Side-chain changes in a minibinder against a NadR/Ttd14 AAA domain-containing protein

The target was a NadR/Ttd14 AAA domain-containing protein from unclassified Flavobacteriales.

Target sequence: MLYIFCDKRLFNMEETNCMIKIVFTGPECSGKTTFSQLIAKKYSAPLVQEYAREYLNNLKHPYGYKDLLQIAKGQLRWEKSNQKKANNLLVCDTNLQVIKIWSKIKFKKCDPFILKHQDLNAYYILCYPDIKWEYDPLRENPNERKKILQEYQKELIAQKQKFITLKGSYQNRLDLLTSKIDKMIE

Starting binder sequence: MFERVLDIAHDLGFIVMMFKVYETEEILIQILHLYNDDYYLLVIYIFKDGKEYISLDLRPKNQ

The predicted pose of the binder on its target:
Amino acid sequence: MLYIFCDKRLFNMEETNCMIKIVFTGPECSGKTTFSQLIAKKYSAPLVQEYAREYLNNLKHPYGYKDLLQIAKGQLRWEKSNQKKANNLLVCDTNLQVIKIWSKIKFKKCDPFILKHQDLNAYYILCYPDIKWEYDPLRENPNERKKILQEYQKELIAQKQKFITLKGSYQNRLDLLTSKIDKMIE
Amino acid sequence: MFERVLDIAHDLGFIVMMFKVYETEEILIQILHLYNDDYYLLVIYIFKDGKEYISLDLRPKNQ
Repeated sequence: MLYIFCDKRLFNMEETNCMIKIVFTGPECSGKTTFSQLIAKKYSAPLVQEYAREYLNNLKHPYGYKDLLQIAKGQLRWEKSNQKKANNLLVCDTNLQVIKIWSKIKFKKCDPFILKHQDLNAYYILCYPDIKWEYDPLRENPNERKKILQEYQKELIAQKQKFITLKGSYQNRLDLLTSKIDKMIE
Repeated sequence: MFERVLDIAHDLGFIVMMFKVYETEEILIQILHLYNDDYYLLVIYIFKDGKEYISLDLRPKNQ
């Protein structure tokens, strides 16, 4: 019997979860929220929203290094809650990867909890910051936008995380996403 | 070497469009699809039996 013809019976293991997790990541104002919402709706999948937005809206003072840990814990709680509702697909508007990169850029260090809980089993969608239909405070500084994007690329490659980059027109982005996701879920 | 190739590609304006990883106990394969305004670049890295192999294929987009 050839290994290439072996089915799951040779391993005799039950999969506890056949769910695919897709994480939209990338710099600010790159369409992460827009396209994560569109994809979650199109596939009737749960959407894990970005906890940082809620946390920072309720903060009564400027955020500091320790707030990133609280944001990370909240993000994980929202991931777990939505994962319980998922059938074959979970869509995430960011995860702890964004928080790791945020921490390193802003504070030059990162809490061990954030490092330990990086998702190594997700499929990442790296959003390129070329969107003309959204305000981008860094649009007038193309070198800074490029450097931030490169930090995401470096992180994904260093951690051996599969990804595609999402850029270009609204329709081109949507077509790429639906083609890729359809193949993932059959 | 792989990190060095990525640094050079970034300096030349290439964007990573896709990164694929295939890993077993015997082999690691990493595949990068990159482009800039003028070219596609395919980088394949293979680690097998303690040896590293890298292949680069550069092709014009409009030919």

All the structures and binding effects described here were predicted by computation, and none was measured.

The first mutant combined Lys20Thr and Val21Ala in the binder and was predicted to destabilize the complex greatly. Lys20 had only grazed target Lys162, while Val21 had rested against target Lys160 and Lys162. The mutant could not be placed reliably on the target, so its contacts were unknown, and neither change could be blamed alone. The starting design remained the reference, the best design so far.

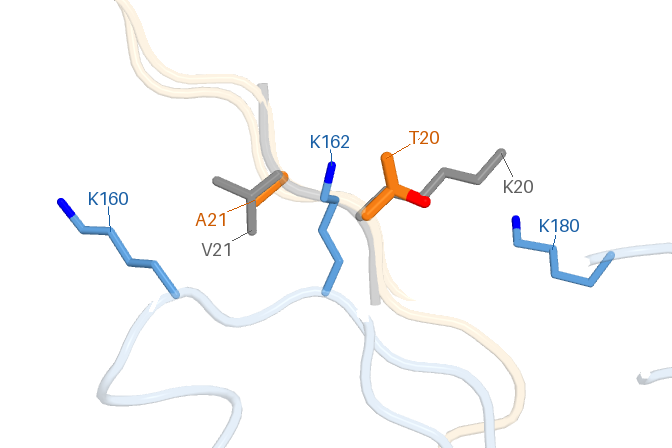
Lys20Thr and Val21Ala laid onto the earlier pose near target Lys160, Lys162 and Lys180, with old side chains gray, new ones orange and target residues blue. Here and below, any dashes link polar atoms that lie close in one sampled model; the text goes by what most predictions agree on, which may be fewer bonds.

Met18Glu, in the binder's first strand, was predicted to stabilize the complex. Methionine had lain against target Ile164. Glutamate kept that contact and added a salt bridge to target Lys180, suggesting that the site suited a short hydrocarbon stretch ending in a negative charge. This mutant became the reference.

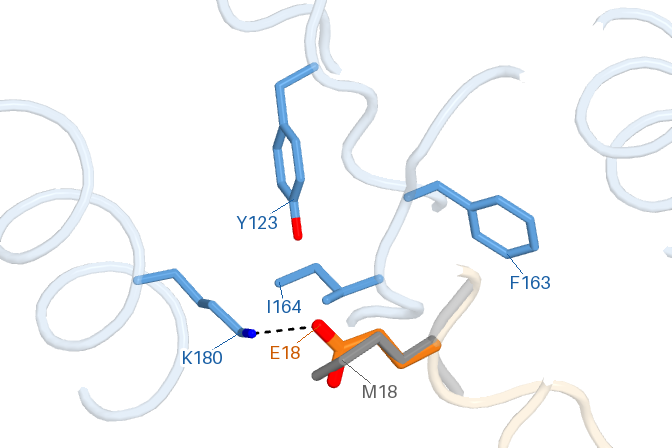
Met18Glu with target Tyr123, Phe163, Ile164 and Lys180.

Next door, Phe19Gln brought a large predicted stabilization. The phenylalanine had touched target Ile157, Lys160, Gln161 and Phe163. Glutamine retained the packing on Ile157 and Phe163 and the main-chain hydrogen bond with Phe163, and it added hydrogen bonds to the backbone of target Leu156 and Gln161. Binder Gln30 also gained one to the backbone of Ile157. The amide probably satisfied polar backbone groups that a ring could only cover. The change was carried forward.

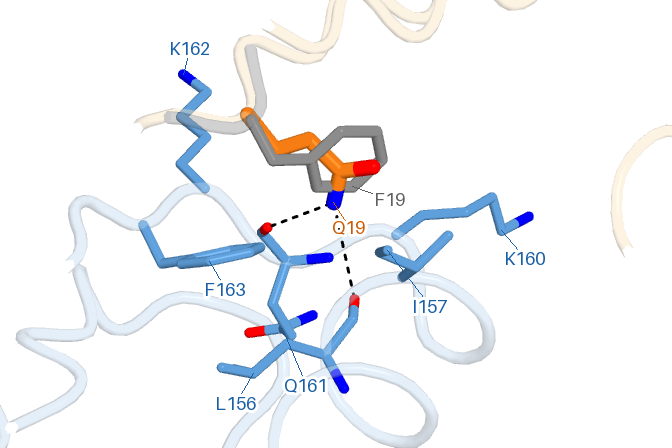
Phe19Gln among target Leu156, Ile157, Lys160, Gln161 and Phe163.

Together, Leu6Ile and Tyr35Glu were predicted to stabilize the complex. In the binder's first helix, isoleucine leaned on target Ile157 as leucine had. In its second strand, Tyr35 had brushed target Lys167, whereas glutamate found no lasting partner. Elsewhere, binder His10 gained packing on target Lys154, and binder Met17 lost packing on target Thr165. These contacts did not reveal which change helped, and both entered the reference.

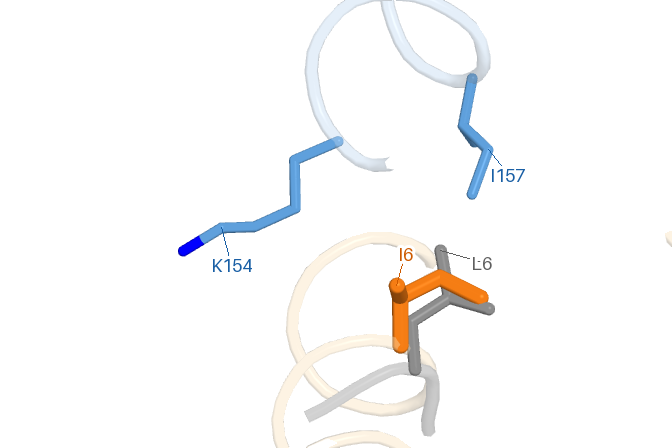
Leu6Ile beside target Lys154 and Ile157.

Thr24Asn left predicted stability essentially unchanged. Neither side chain at this binder loop position engaged the target consistently, which probably explained the indifference. The reference kept threonine.

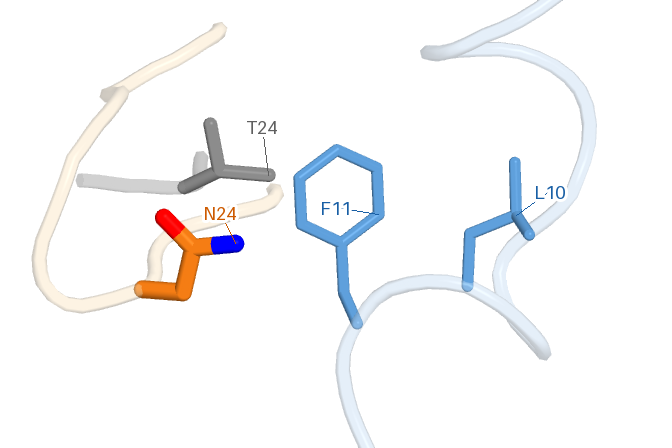
Thr24Asn with target Leu10 and Phe11.

The charge reversal Glu23Arg, in the first strand, was also predicted to be neutral. It replaced a salt bridge to target Lys160 with a meeting of like charges, while binder Gln30 came to lie against that lysine. The bridge may have been worth little, or the new packing may have offset its loss. Glu23 stayed.

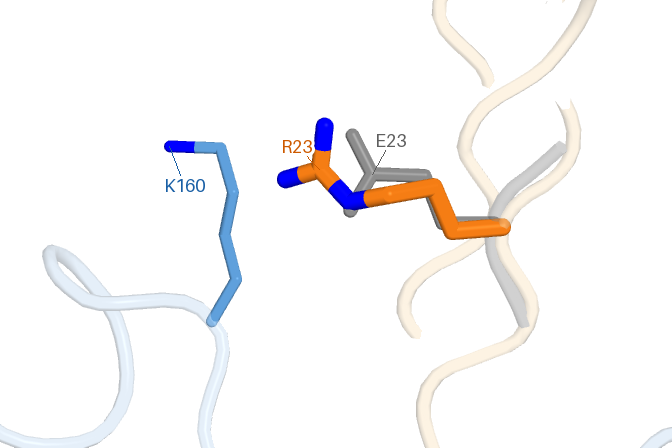
Glu23Arg near target Lys160, with the old binder laid onto the new pose.

With Leu32Ile, in the second strand, the complex was predicted to be about as stable as before. Both isomers touched target Ile157, and either apparently offered enough hydrophobic surface. The change was not adopted.

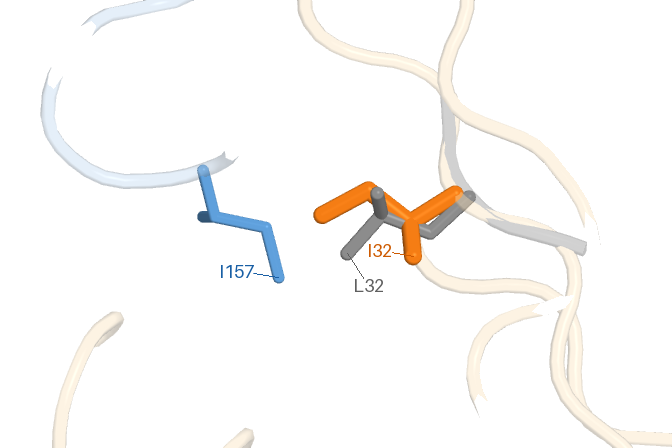
Leu32Ile beside target Ile157.

His10Phe, in the binder's helix, made no appreciable difference to predicted stability. Histidine had contacted target Gln150 and Lys154 and hydrogen-bonded to target Gln153. Phenylalanine lay against all of them, giving up the bond to Gln153 while a backbone hydrogen bond to Gln150 appeared. The exchange seemed roughly even, and the reference retained histidine.

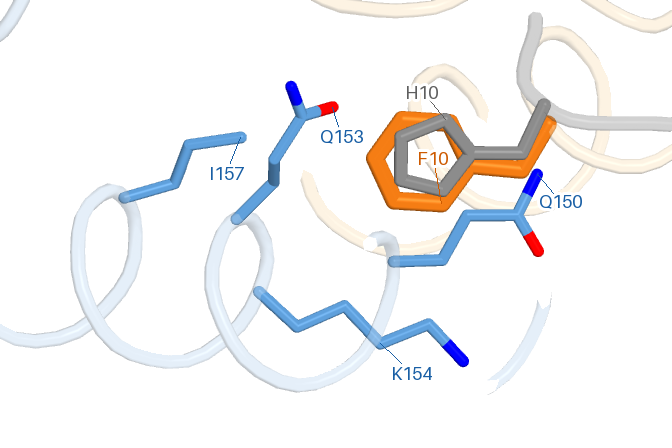
His10Phe with target Gln150, Gln153, Lys154 and Ile157.

Val16Ser with Val21Tyr, both in the first strand, was predicted to destabilize the complex severely. Serine preserved the backbone hydrogen bonds to target Gln153 and Thr165 and the contact with target Phe163, but lost valine's packing on Gln153. Tyrosine touched target Lys160 but no longer Lys162. The whole binder shifted, rearranging the contacts of its His10 and breaking the salt bridge from its Glu23. Either change could have been responsible, and both were dropped.

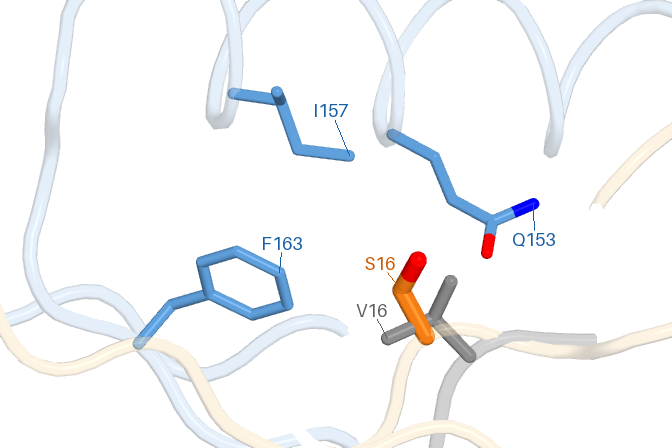
Val16Ser with target Gln153, Ile157 and Phe163.

Glu25Asp was predicted neither to stabilize nor to destabilize the complex. This binder loop residue had no persistent target contact at either length, and the reference stood.

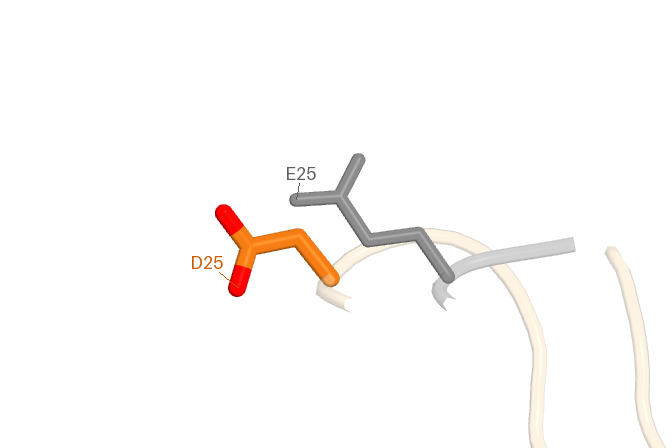
Glu25Asp, with no target residue near enough to draw.

On its own, Val21Arg was predicted to destabilize the complex. Arginine still touched target Lys160 and hydrogen-bonded to its backbone, and binder Gln30 gained contact there too. However, valine's packing on target Lys162 disappeared, as did the salt bridge from binder Glu23. A long, positive side chain plausibly sat less well between lysines than a compact, uncharged one. Valine was kept.

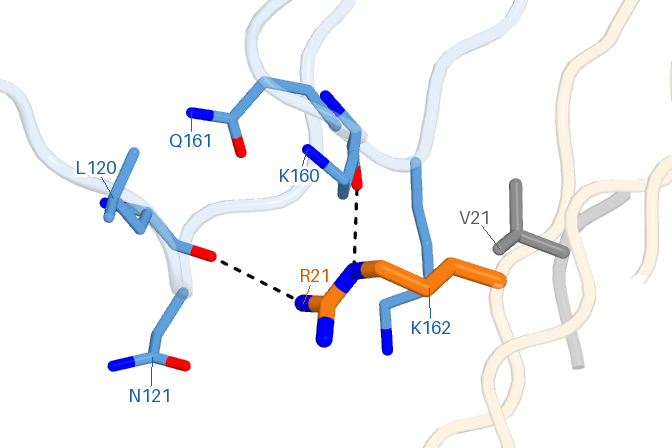
Val21Arg with target Leu120, Asn121, Lys160, Gln161 and Lys162.

Back in the binder's loop, Glu25Gln had no real effect on predicted stability. The amide, like the acid, formed no stable contact with the target, so the charge seemed dispensable. The reference was unchanged.

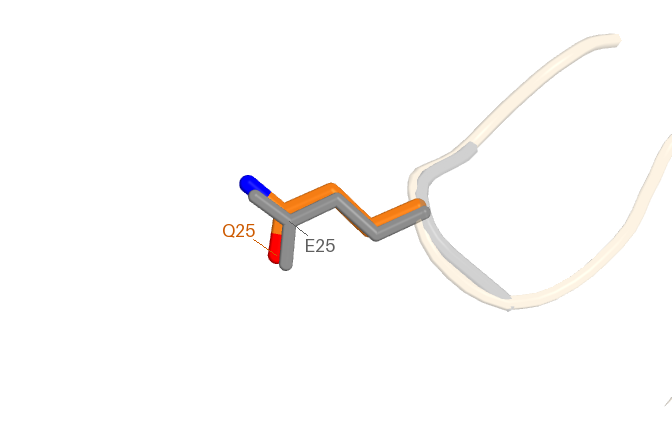
Glu25Gln, with no target residue within drawing range.

Predicted stability also held level with Glu25Pro. Proline restricts the backbone, but the loop apparently accommodated it, and it engaged the target no more than glutamate had. It was not carried forward.

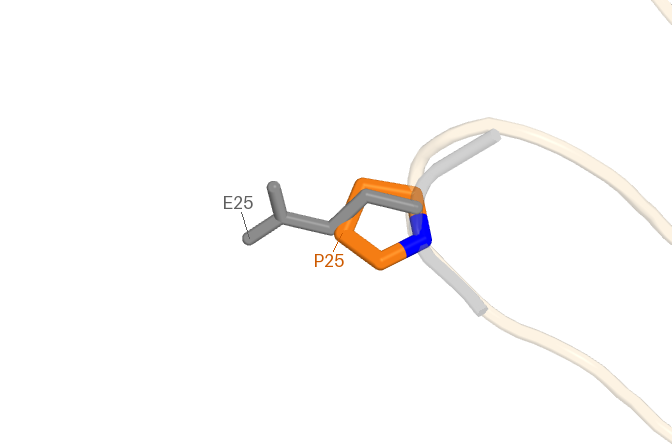
Glu25Pro, with no target residue close enough to show.

A large destabilization was predicted for Met17Ser combined with Gln19Val. Both binder positions kept their main-chain hydrogen bonds, to target Thr165 and Phe163 respectively. Serine, though, lost methionine's contact with target Lys167. Valine still touched Phe163 but lost the packing on target Ile157 and the hydrogen bonds to the backbone of target Leu156 and Gln161. Binder Val21 also parted from target Lys160. Given the Phe19Gln result, removing the amide was a likely cause, although this mutant did not isolate it. Neither change was kept.

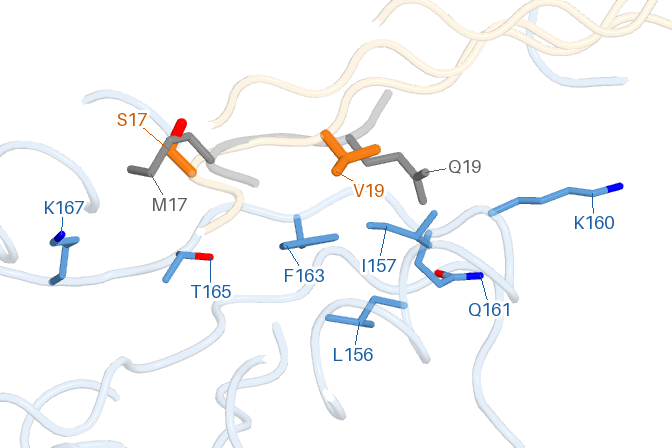
Met17Ser and Gln19Val with target Leu156, Ile157, Gln161, Phe163, Thr165 and Lys167.

Val16Leu was predicted to destabilize the complex sharply. Leucine kept valine's backbone hydrogen bonds and its packing on target Gln153 and Phe163, and even reached target Ile157, while binder Met17 regained packing on target Thr165. The contacts therefore did not explain the result. Perhaps leucine fitted the space poorly, or the strand preferred a side chain branched at the beta carbon. The reference kept Val16.

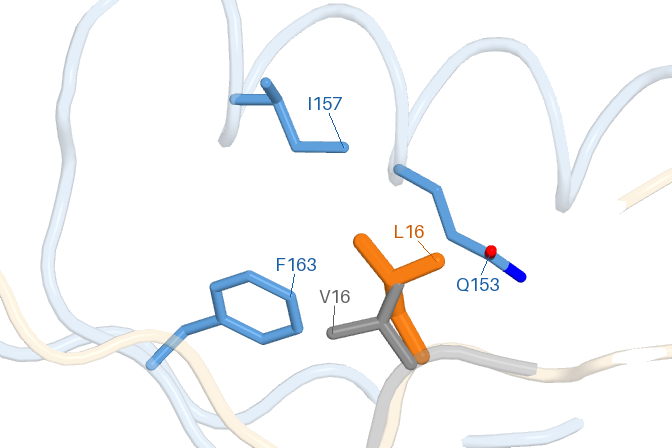
Val16Leu with target Gln153, Ile157 and Phe163.

Pairing Glu18Lys with Val21Phe strongly destabilized the modelled complex. Lysine still lay against target Ile164 but could not form the salt bridge to target Lys180. Phenylalanine touched target Lys160 and Lys162 as valine had, yet binder Glu23 lost its salt bridge. The reversed charge and the bulky ring might each have contributed, and the pair was discarded.

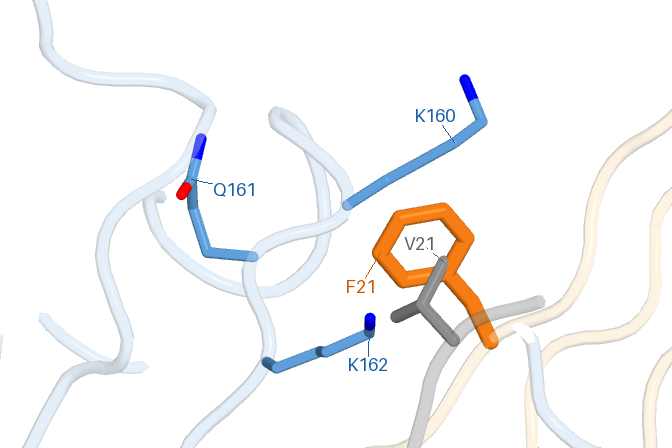
Val21Phe with target Lys160, Gln161 and Lys162.

The helix changes Ile6Met and His10Phe together left predicted stability about where it was. Methionine only skimmed target Ile157, where isoleucine had packed, and phenylalanine traded the hydrogen bond to target Gln153 for packing. Binder Val16 lost its packing on Gln153, while binder Met17 settled against target Thr165. The helix seemed to tolerate such exchanges, but the reference stayed as it was.

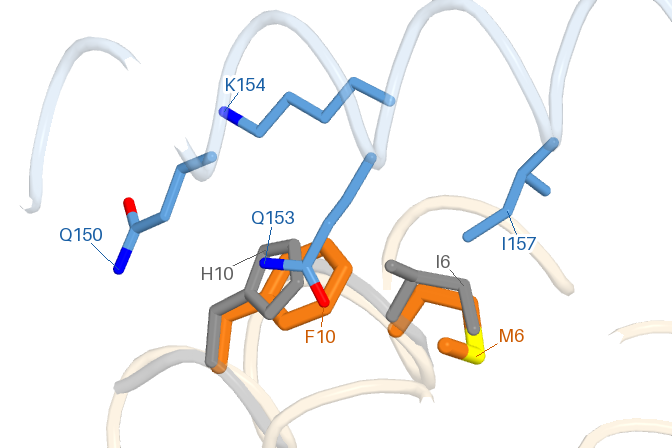
Ile6Met and His10Phe with target Gln150, Gln153, Lys154 and Ile157.

The mutant carrying Ile6Trp and Val16Ile was predicted to destabilize the complex. Tryptophan covered target Gln153 as well as Ile157, while Ile16 packed against Ile157 in place of Gln153 and still touched target Phe163. Binder His10 switched its hydrogen bond from Gln153 to target Gln150 and left target Lys154, and binder Gln19 lost its packing on Ile157. The added bulk may have crowded this patch, though neither change was tested alone. Both were set aside.

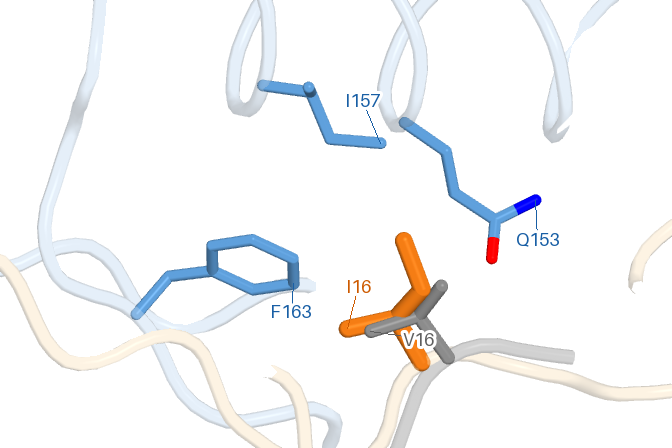
Val16Ile with target Gln153, Ile157 and Phe163.

The best design overall thus carried Leu6Ile, Met18Glu, Phe19Gln and Tyr35Glu. It was predicted to form a far more stable complex than the starting design, with a confidently modelled interface.

Final binder sequence: MFERVIDIAHDLGFIVMEQKVYETEEILIQILHLENDDYYLLVIYIFKDGKEYISLDLRPKNQ

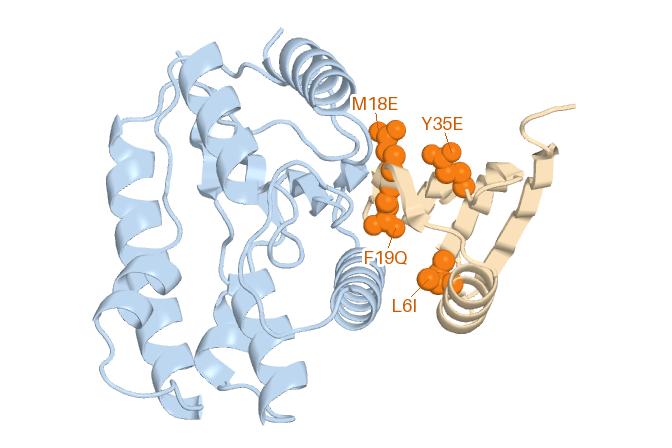
The whole final complex, with the target pale blue, the binder pale orange and side chains that differ from the start as orange spheres.

Taken together, the predictions favored a binder strand whose backbone paired with target Phe163 and Thr165. Along that strand, they favored glutamine at position 19 to hydrogen-bond to the target's backbone, glutamate at 18 to meet target Ile164 and Lys180, and compact valines at 16 and 21. Hydrophobic binder residues Phe2, Ile6 and Leu32 gathered around target Ile157, with some latitude at 6 and 32. Binder position 10 accepted histidine or phenylalanine, and positions 23 to 25 were indifferent to the changes tried.

The predictions argued most directly against leucine at binder position 16 and arginine at 21. With less certainty, because the changes came in pairs, they also argued against the other replacements tried for those valines, a positive charge at 18 and valine in place of the amide at 19.